The starting design is a 93-residue minibinder that lays two helices across a mostly helical face of its target, a bAvd-like domain-containing protein from the Parcubacteria group.

Target sequence: MQKIKSVYIFWYSIYHLVPKTHRYTLALKIDTLFIELIEMSASASFVQKHDKIPYLRTAIRKLDTLKILLMVLWETRSIDTKKYELLSTPLDEIGKMLGGWLGQTEKASEISSRSRE

Starting binder: SDEEDARAHLRRLRRSYRRFEAMFNAAMARYAEVRREIEELEEELESEEDEEELEEKEEELEELREGLEGIEDFMEMFEEIMEELERRIRAAQ

In the middle, the binder's Phe20 rests on target Tyr8, Ile35 and Ile38, while its Phe74 covers target Met1, Ser41, Ala42 and Ser45. Around them, binder Asp5, Arg12, Glu63 and Glu80 form salt bridges with target Lys20, Asp31, Lys49 and Lys5, respectively.

All structures and effects here come from computer prediction, not measurement. Each mutant is built on the best binder so far, which I call the template.

## Mutant 1: positions 20 and 88

Changing phenylalanine 20 to alanine and arginine 88 to methionine sharply reduces predicted binding. The model cannot place this mutant reliably, so its contacts are unknown. Stripping the ring from the target's central hydrophobic patch is a plausible cause, though Arg88, which lay against target Ser13, changes too.

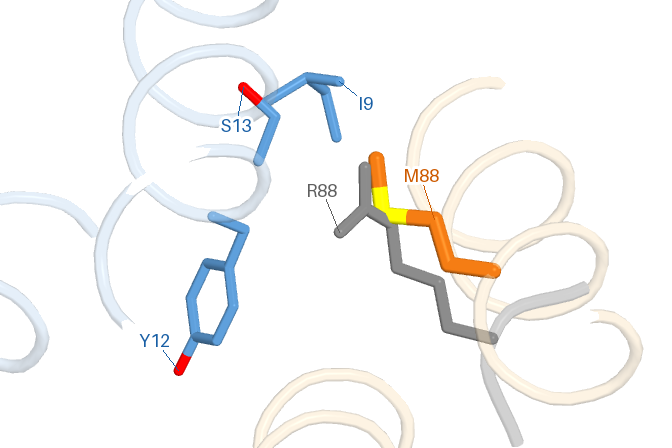
Arginine 88 to methionine near target Ile9, Tyr12 and Ser13, with the old side chain gray, the new one orange and target residues blue. The close-ups each come from a single predicted structure, whose polar contacts are dashed; some don't hold up in repeat predictions, and the text doesn't count them.

## Mutant 2: positions 13, 63 and 74

Set against the template, the mutant with leucine 13 to tyrosine, glutamate 63 to aspartate and phenylalanine 74 to tryptophan is about equal in predicted binding. Tyr13 still meets target Tyr12, and Asp63 still pairs with target Lys49. Trp74 adds contact with target Phe46 and a hydrogen bond to target Ser45, without net benefit in this combination.

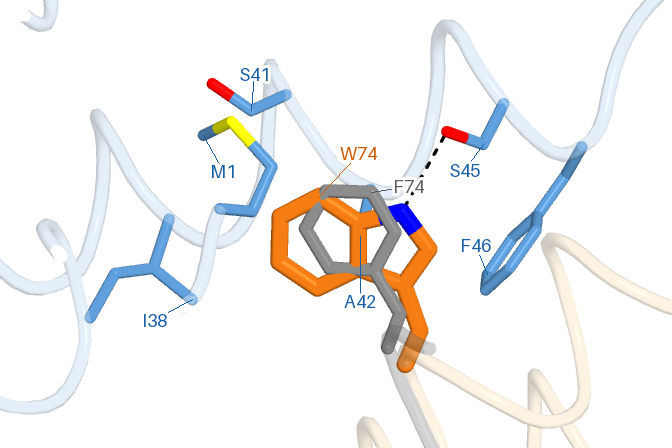
Phenylalanine 74 to tryptophan near target Met1, Ser45 and Phe46.

## Mutant 3: positions 15 and 80

As a result of arginine 15 to leucine and glutamate 80 to lysine, predicted affinity falls steeply. Position 15 has no stable target contact either way. The likelier cause is Lys80, which replaces a salt bridge to target Lys5 with two neighboring positive charges.

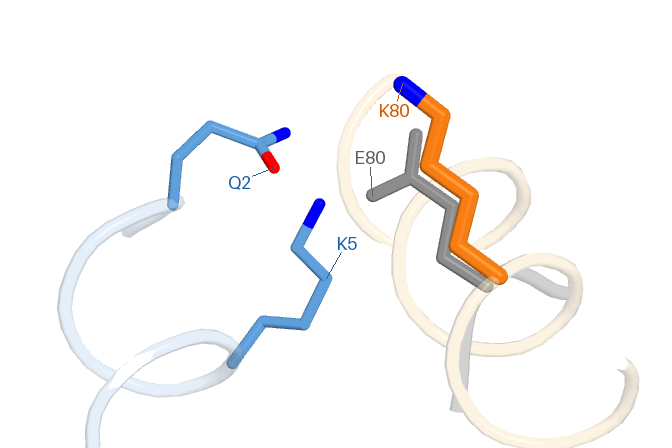
Glutamate 80 to lysine near target Gln2 and Lys5.

## Mutant 4: positions 12 and 78

With arginine 12 to threonine and phenylalanine 78 to histidine, modelled binding gets much worse, and no dependable complex emerges. Threonine cannot replace Arg12's salt bridge to target Asp31 and may be too short to reach target Tyr15. Phe78 only grazed target Ile38 and Ala42, but a polar replacement could also hurt.

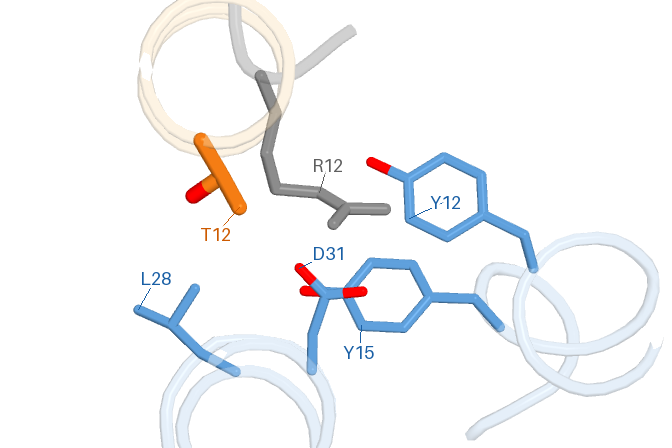
Arginine 12 to threonine near target Tyr15 and Asp31.

## Mutant 5: positions 19 and 84

Mutating arginine 19 to lysine and glutamate 84 to aspartate yields a binder predicted to grip more firmly. Lys19 stays against target Ile35. The shorter Asp84 keeps target Ile9 and gains packing and a hydrogen bond with target Tyr12, which may explain the improvement. Elsewhere, binder Ala8 picks up target Tyr24, while binder Leu13 leaves target Tyr12. Both mutations enter the template.

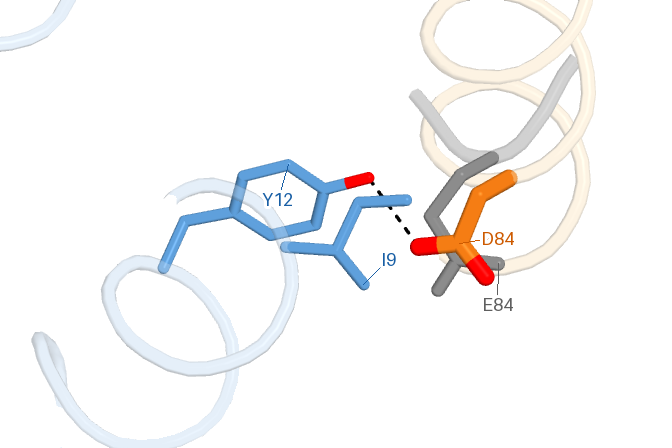
Glutamate 84 to aspartate near target Ile9 and Tyr12.

## Mutant 6: positions 5 and 12

In this binder, aspartate 5 to glutamate plus arginine 12 to alanine reduces predicted binding. Glu5 still pairs with target Lys20 but loses the template's salt bridge to target Arg23 and hydrogen bond to target Tyr24. Ala12 gives up target Tyr15 and Asp31, so either mutation could be responsible.

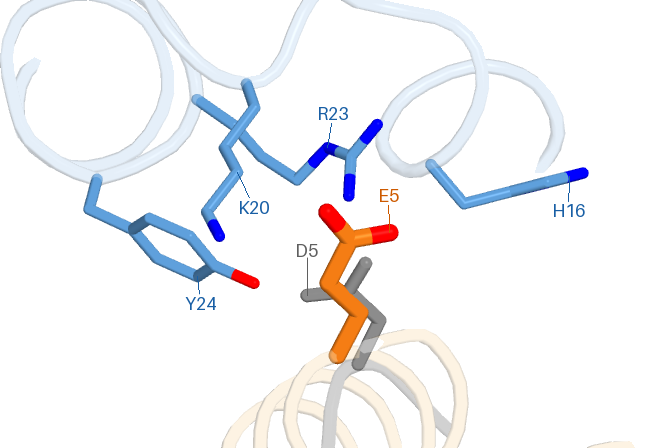
Aspartate 5 to glutamate near target Lys20, Arg23 and Tyr24.

## Mutant 7: positions 71 and 80

The mutant with isoleucine 71 to tyrosine and glutamate 80 to aspartate is inferior to the template in computed binding. Both positions keep their target partners, Phe46 and Lys5. However, binder Arg30 loses its hydrogen bond to the backbone of target Phe46, perhaps because the bulkier tyrosine crowds that corner.

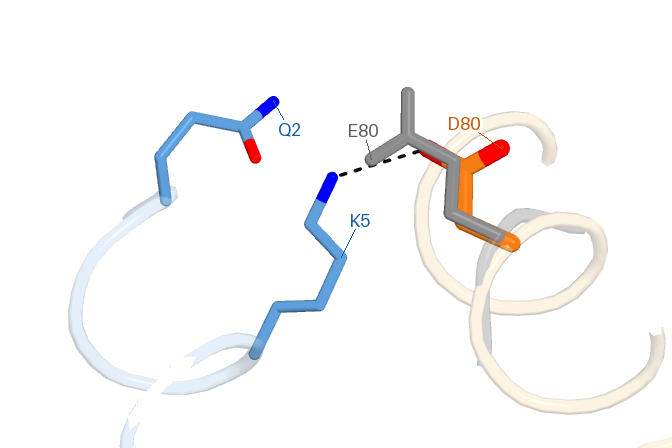
Glutamate 80 to aspartate near target Gln2 and Lys5.

## Mutant 8: positions 27 and 74

After alanine 27 to methionine and phenylalanine 74 to serine, expected affinity drops a long way. Met27 reaches target Ala42 as well as Phe46, but little Ser74 hardly meets the surface the ring covered. Binder Arg30 also loses its backbone hydrogen bond. I suspect the missing ring matters most.

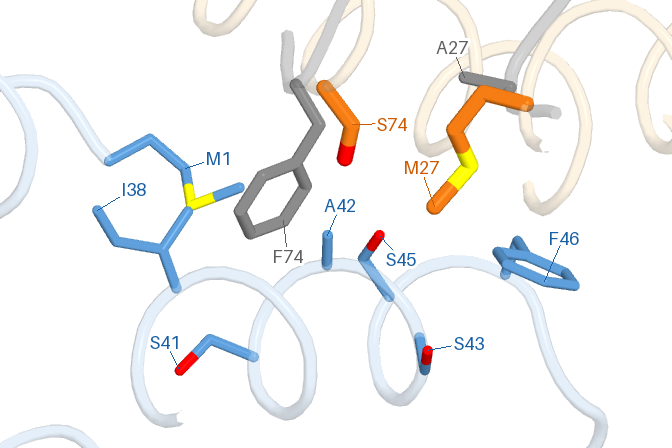
Phenylalanine 74 to serine and alanine 27 to methionine near target Ala42, Ser45 and Phe46.

## Mutant 9: positions 19, 71 and 80

When it comes to lysine 19 to glutamate, isoleucine 71 to methionine and glutamate 80 to arginine, predicted binding gets far worse. Met71 keeps target Phe46, while Glu19 largely leaves target Ile35. Arg80 puts a positive charge beside target Lys5, suggesting the same repulsion as in mutant 3.

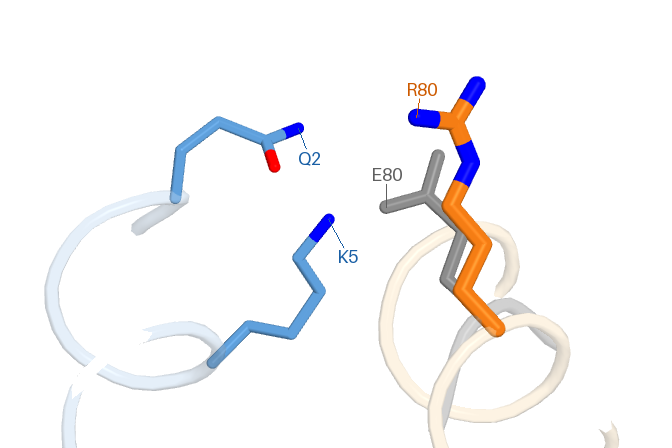
Glutamate 80 to arginine near target Gln2 and Lys5.

## Mutant 10: positions 5 and 8

Changing aspartate 5 to asparagine and alanine 8 to leucine gives a binder expected to hold less firmly. Neutral Asn5 cannot keep the salt bridges to target Lys20 and Arg23, a likely cost. Leu8, despite its size, only brushes target Tyr24, and binder Asp84 loses its hydrogen bond to target Tyr12.

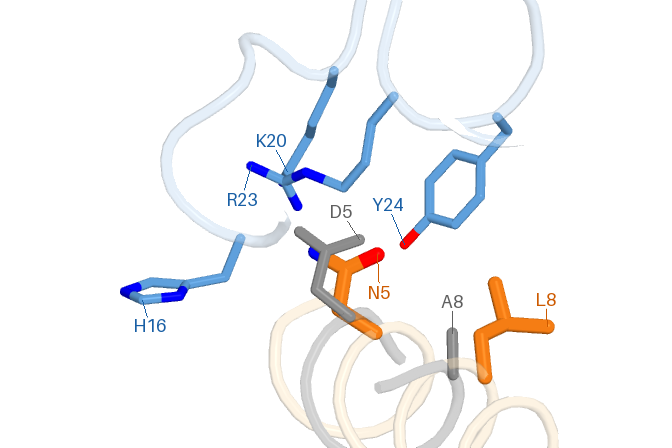
Aspartate 5 to asparagine and alanine 8 to leucine near target Lys20, Arg23 and Tyr24.

## Mutant 11: positions 19 and 84

Here, lysine 19 to phenylalanine plus aspartate 84 to asparagine greatly reduces modelled binding. Phe19 touches target Ile35 and Glu39, and Asn84 preserves the aspartate's contacts, hydrogen bond included. Binder Met77 loses target Met1, but the contacts do not explain so large a drop.

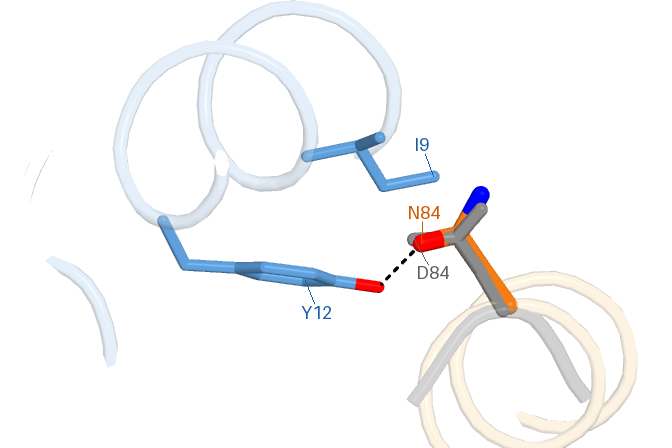
Aspartate 84 to asparagine near target Ile9 and Tyr12.

## Mutant 12: positions 13, 16 and 77

Against the template, the combination of leucine 13 to tyrosine, serine 16 to isoleucine and methionine 77 to isoleucine is superior in predicted binding. Tyr13 regains target Tyr12, Ile16 settles on target Tyr8, and Ile77 trades target Ile4 for Gln2. Covering the two target tyrosines may outweigh the contacts lost with target Arg23 and Tyr24. All three mutations carry forward.

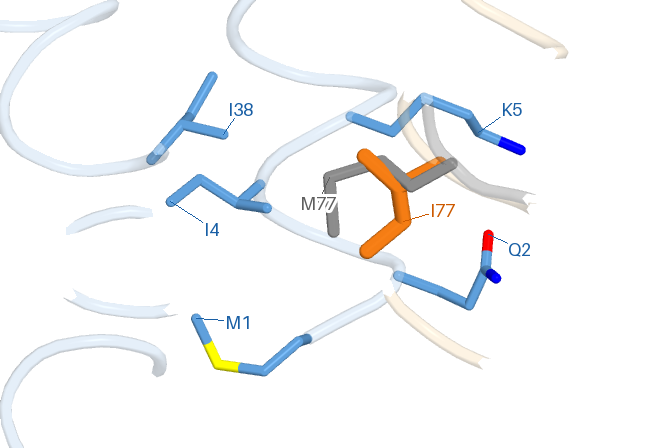
Methionine 77 to isoleucine near target Met1, Gln2, Ile4 and Lys5.

## Mutant 13: positions 81 and 84

Following isoleucine 81 to valine and aspartate 84 to leucine, computed affinity decreases sharply, with no trustworthy placement of the binder. Valine probably thins the packing against target Lys5 and Ile9, and leucine's side chain cannot hydrogen-bond to target Tyr12.

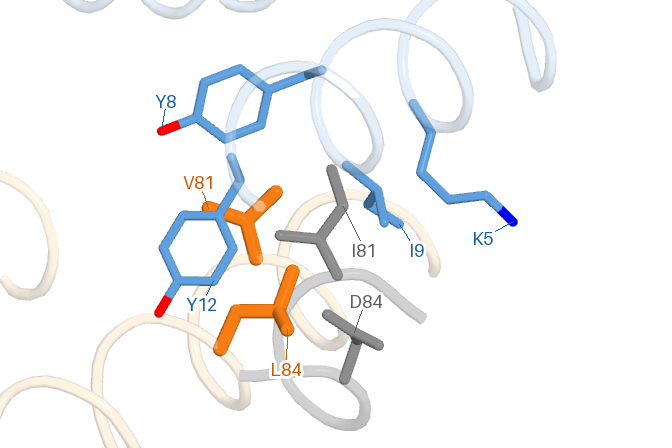
Isoleucine 81 to valine and aspartate 84 to leucine near target Lys5, Ile9 and Tyr12.

## Mutant 14: positions 16, 70 and 76

With isoleucine 16 to arginine, glycine 70 to alanine and glutamate 76 to arginine, predicted binding stays about where it was. Arg16 hydrogen-bonds to target Tyr8, lies against target Tyr12 and pairs with target Asp31, perhaps an even trade for hydrophobic packing. The other two positions have little or no target contact.

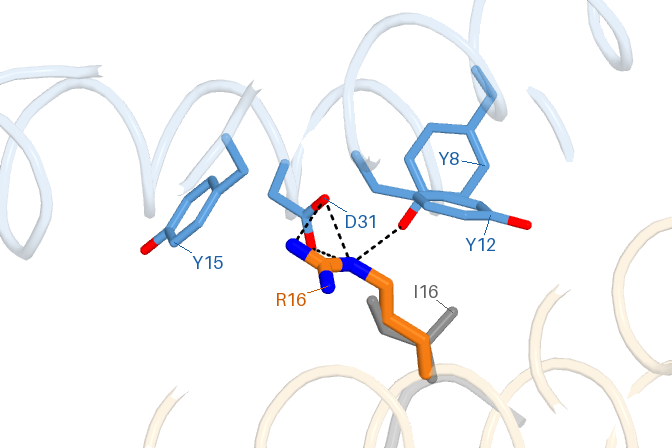
Isoleucine 16 to arginine near target Tyr8, Tyr12 and Asp31.

## Mutant 15: positions 64 and 76

Mutating leucine 64 to phenylalanine and glutamate 76 to aspartate yields a binder modelled to grip about as firmly as the template. Phe64 makes fuller contact with target Gln48, and Asp76 loses a glancing one with target Gln2. Both positions seem peripheral.

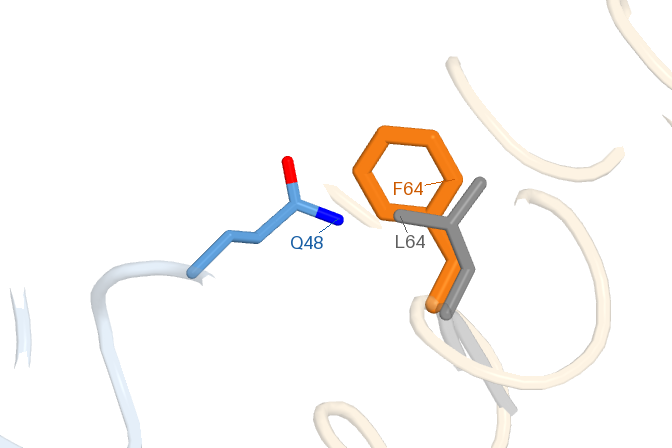
Leucine 64 to phenylalanine near target Gln48.

## Mutant 16: positions 67 and 74

In this binder, glycine 67 to isoleucine plus phenylalanine 74 to tryptophan boosts predicted binding. Ile67 puts a branched hydrophobic side chain against target Phe46, Val47 and Gln48, where glycine offered none. Trp74 adds target Ile4 and Phe46 and hydrogen-bonds to target Ser45. Some contacts go, including binder Glu63's salt bridge to target Lys49. Since tryptophan brought no net gain in mutant 2, Ile67 or the pairing may be what counts. Both join the template.

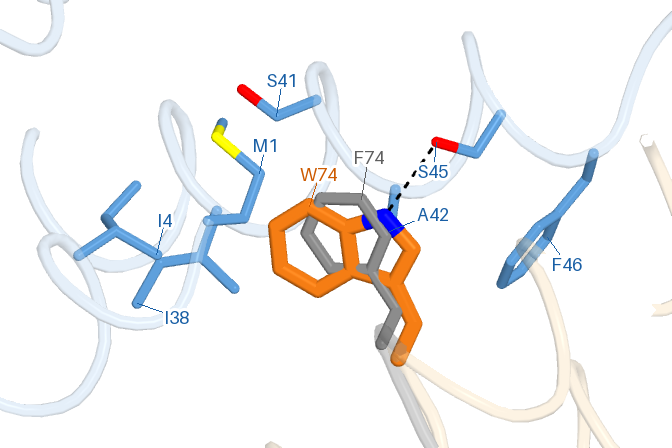
Phenylalanine 74 to tryptophan near target Ile4, Ser45 and Phe46.

## Mutant 17: positions 13, 23 and 81

The mutant with tyrosine 13 to histidine, methionine 23 to glutamine and isoleucine 81 to phenylalanine falls below the template in predicted binding. His13 hydrogen-bonds to target Tyr12, Gln23 keeps target Glu39, and Phe81 adds target Tyr8 and Ile38. That ring may displace its neighbors, since binder Ile16 leaves target Tyr8 and binder Asp84 loses target Ile9 and Tyr12.

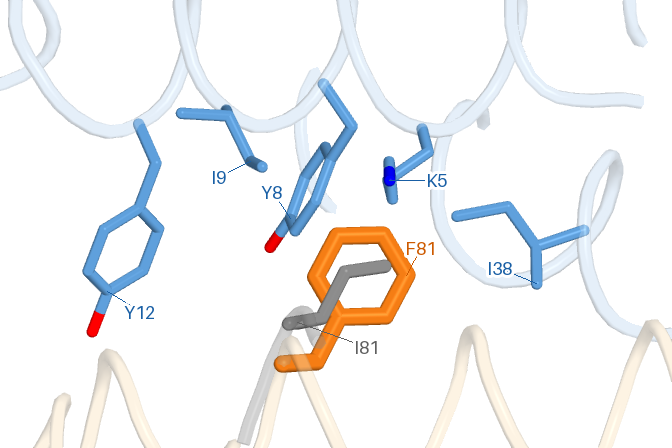
Isoleucine 81 to phenylalanine near target Tyr8, Ile9 and Ile38.

## Mutant 18: positions 60, 63 and 88

After glutamate 60 to histidine, glutamate 63 to aspartate and arginine 88 to lysine, expected affinity holds. His60 hydrogen-bonds to target Gln48, while Asp63 swaps contacts with that residue and the backbone of target Lys49 for a salt bridge to the lysine. Lys88 stays on target Tyr12. These look like equivalent polar arrangements.

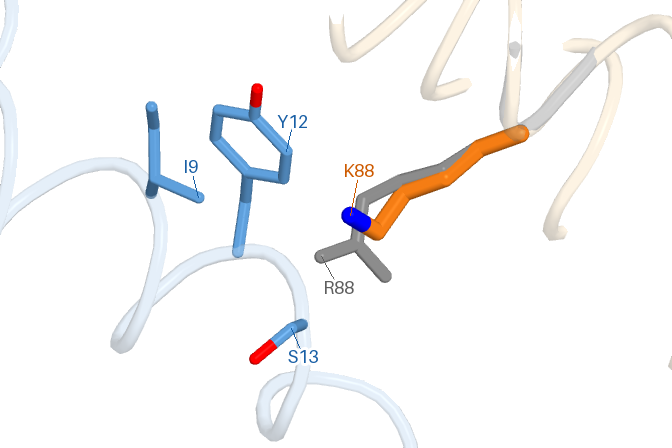
Arginine 88 to lysine near target Ile9, Tyr12 and Ser13.

## Mutant 19: positions 20 and 64

As for phenylalanine 20 to leucine and leucine 64 to phenylalanine, modelled binding is essentially unchanged. Leu20 loses target Tyr8 and Ile38, while Phe64 again meets target Gln48. New contacts may compensate: binder Met23 reaches target Ile35, and binder Ile81 reaches target Tyr12.

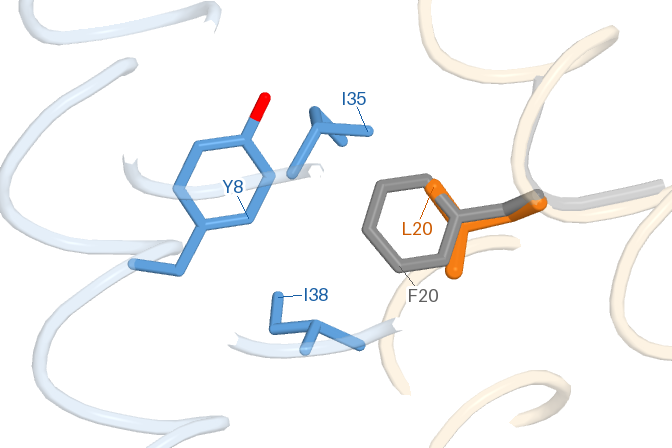
Phenylalanine 20 to leucine near target Tyr8, Ile35 and Ile38.

## What this target wants

The best design is mutant 16, with a confidently modelled interface and far better predicted binding than the start. It carries Tyr13, Ile16, Lys19, Ile67, Trp74, Ile77 and Asp84.

Final binder: SDEEDARAHLRRYRRIYRKFEAMFNAAMARYAEVRREIEELEEELESEEDEEELEEKEEELEELREILEGIEDWMEIFEEIMEDLERRIRAAQ

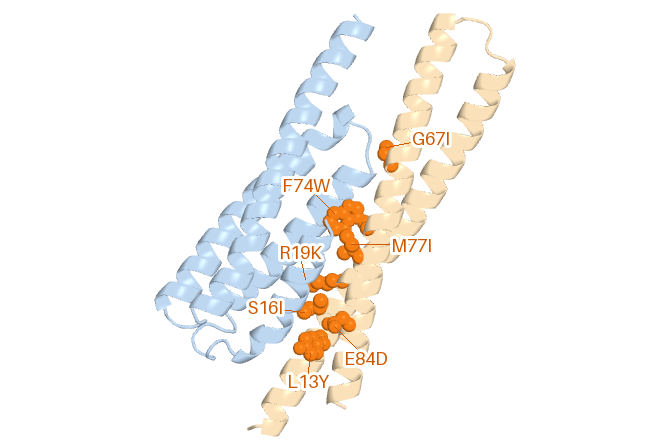
The final complex, with the target pale blue, the binder pale orange and side chains that differ from the start as orange spheres.

Every mutant combines mutations, so preferences at single positions are inferences. The predictions favor broad hydrophobic coverage: an aromatic at binder position 74 and isoleucines at 67 and 71 around target Phe46, binder Tyr13 and Ile16 over target Tyr12 and Tyr8, and binder Ile81 against target Lys5 and Ile9. Binder position 20 appears to need a sizeable hydrophobic residue, with leucine tolerated.

Around that core, they favor binder Asp5 facing target Lys20, binder Arg12 facing target Asp31, binder Glu80 facing target Lys5, and binder Asp84 hydrogen-bonding to target Tyr12. Binder positions 60, 63, 64 and 76 look forgiving. The predictions argue against a positive charge at 80, small side chains at 12, 20 or 74, and aromatic bulk at 71 or 81, even when it adds contacts.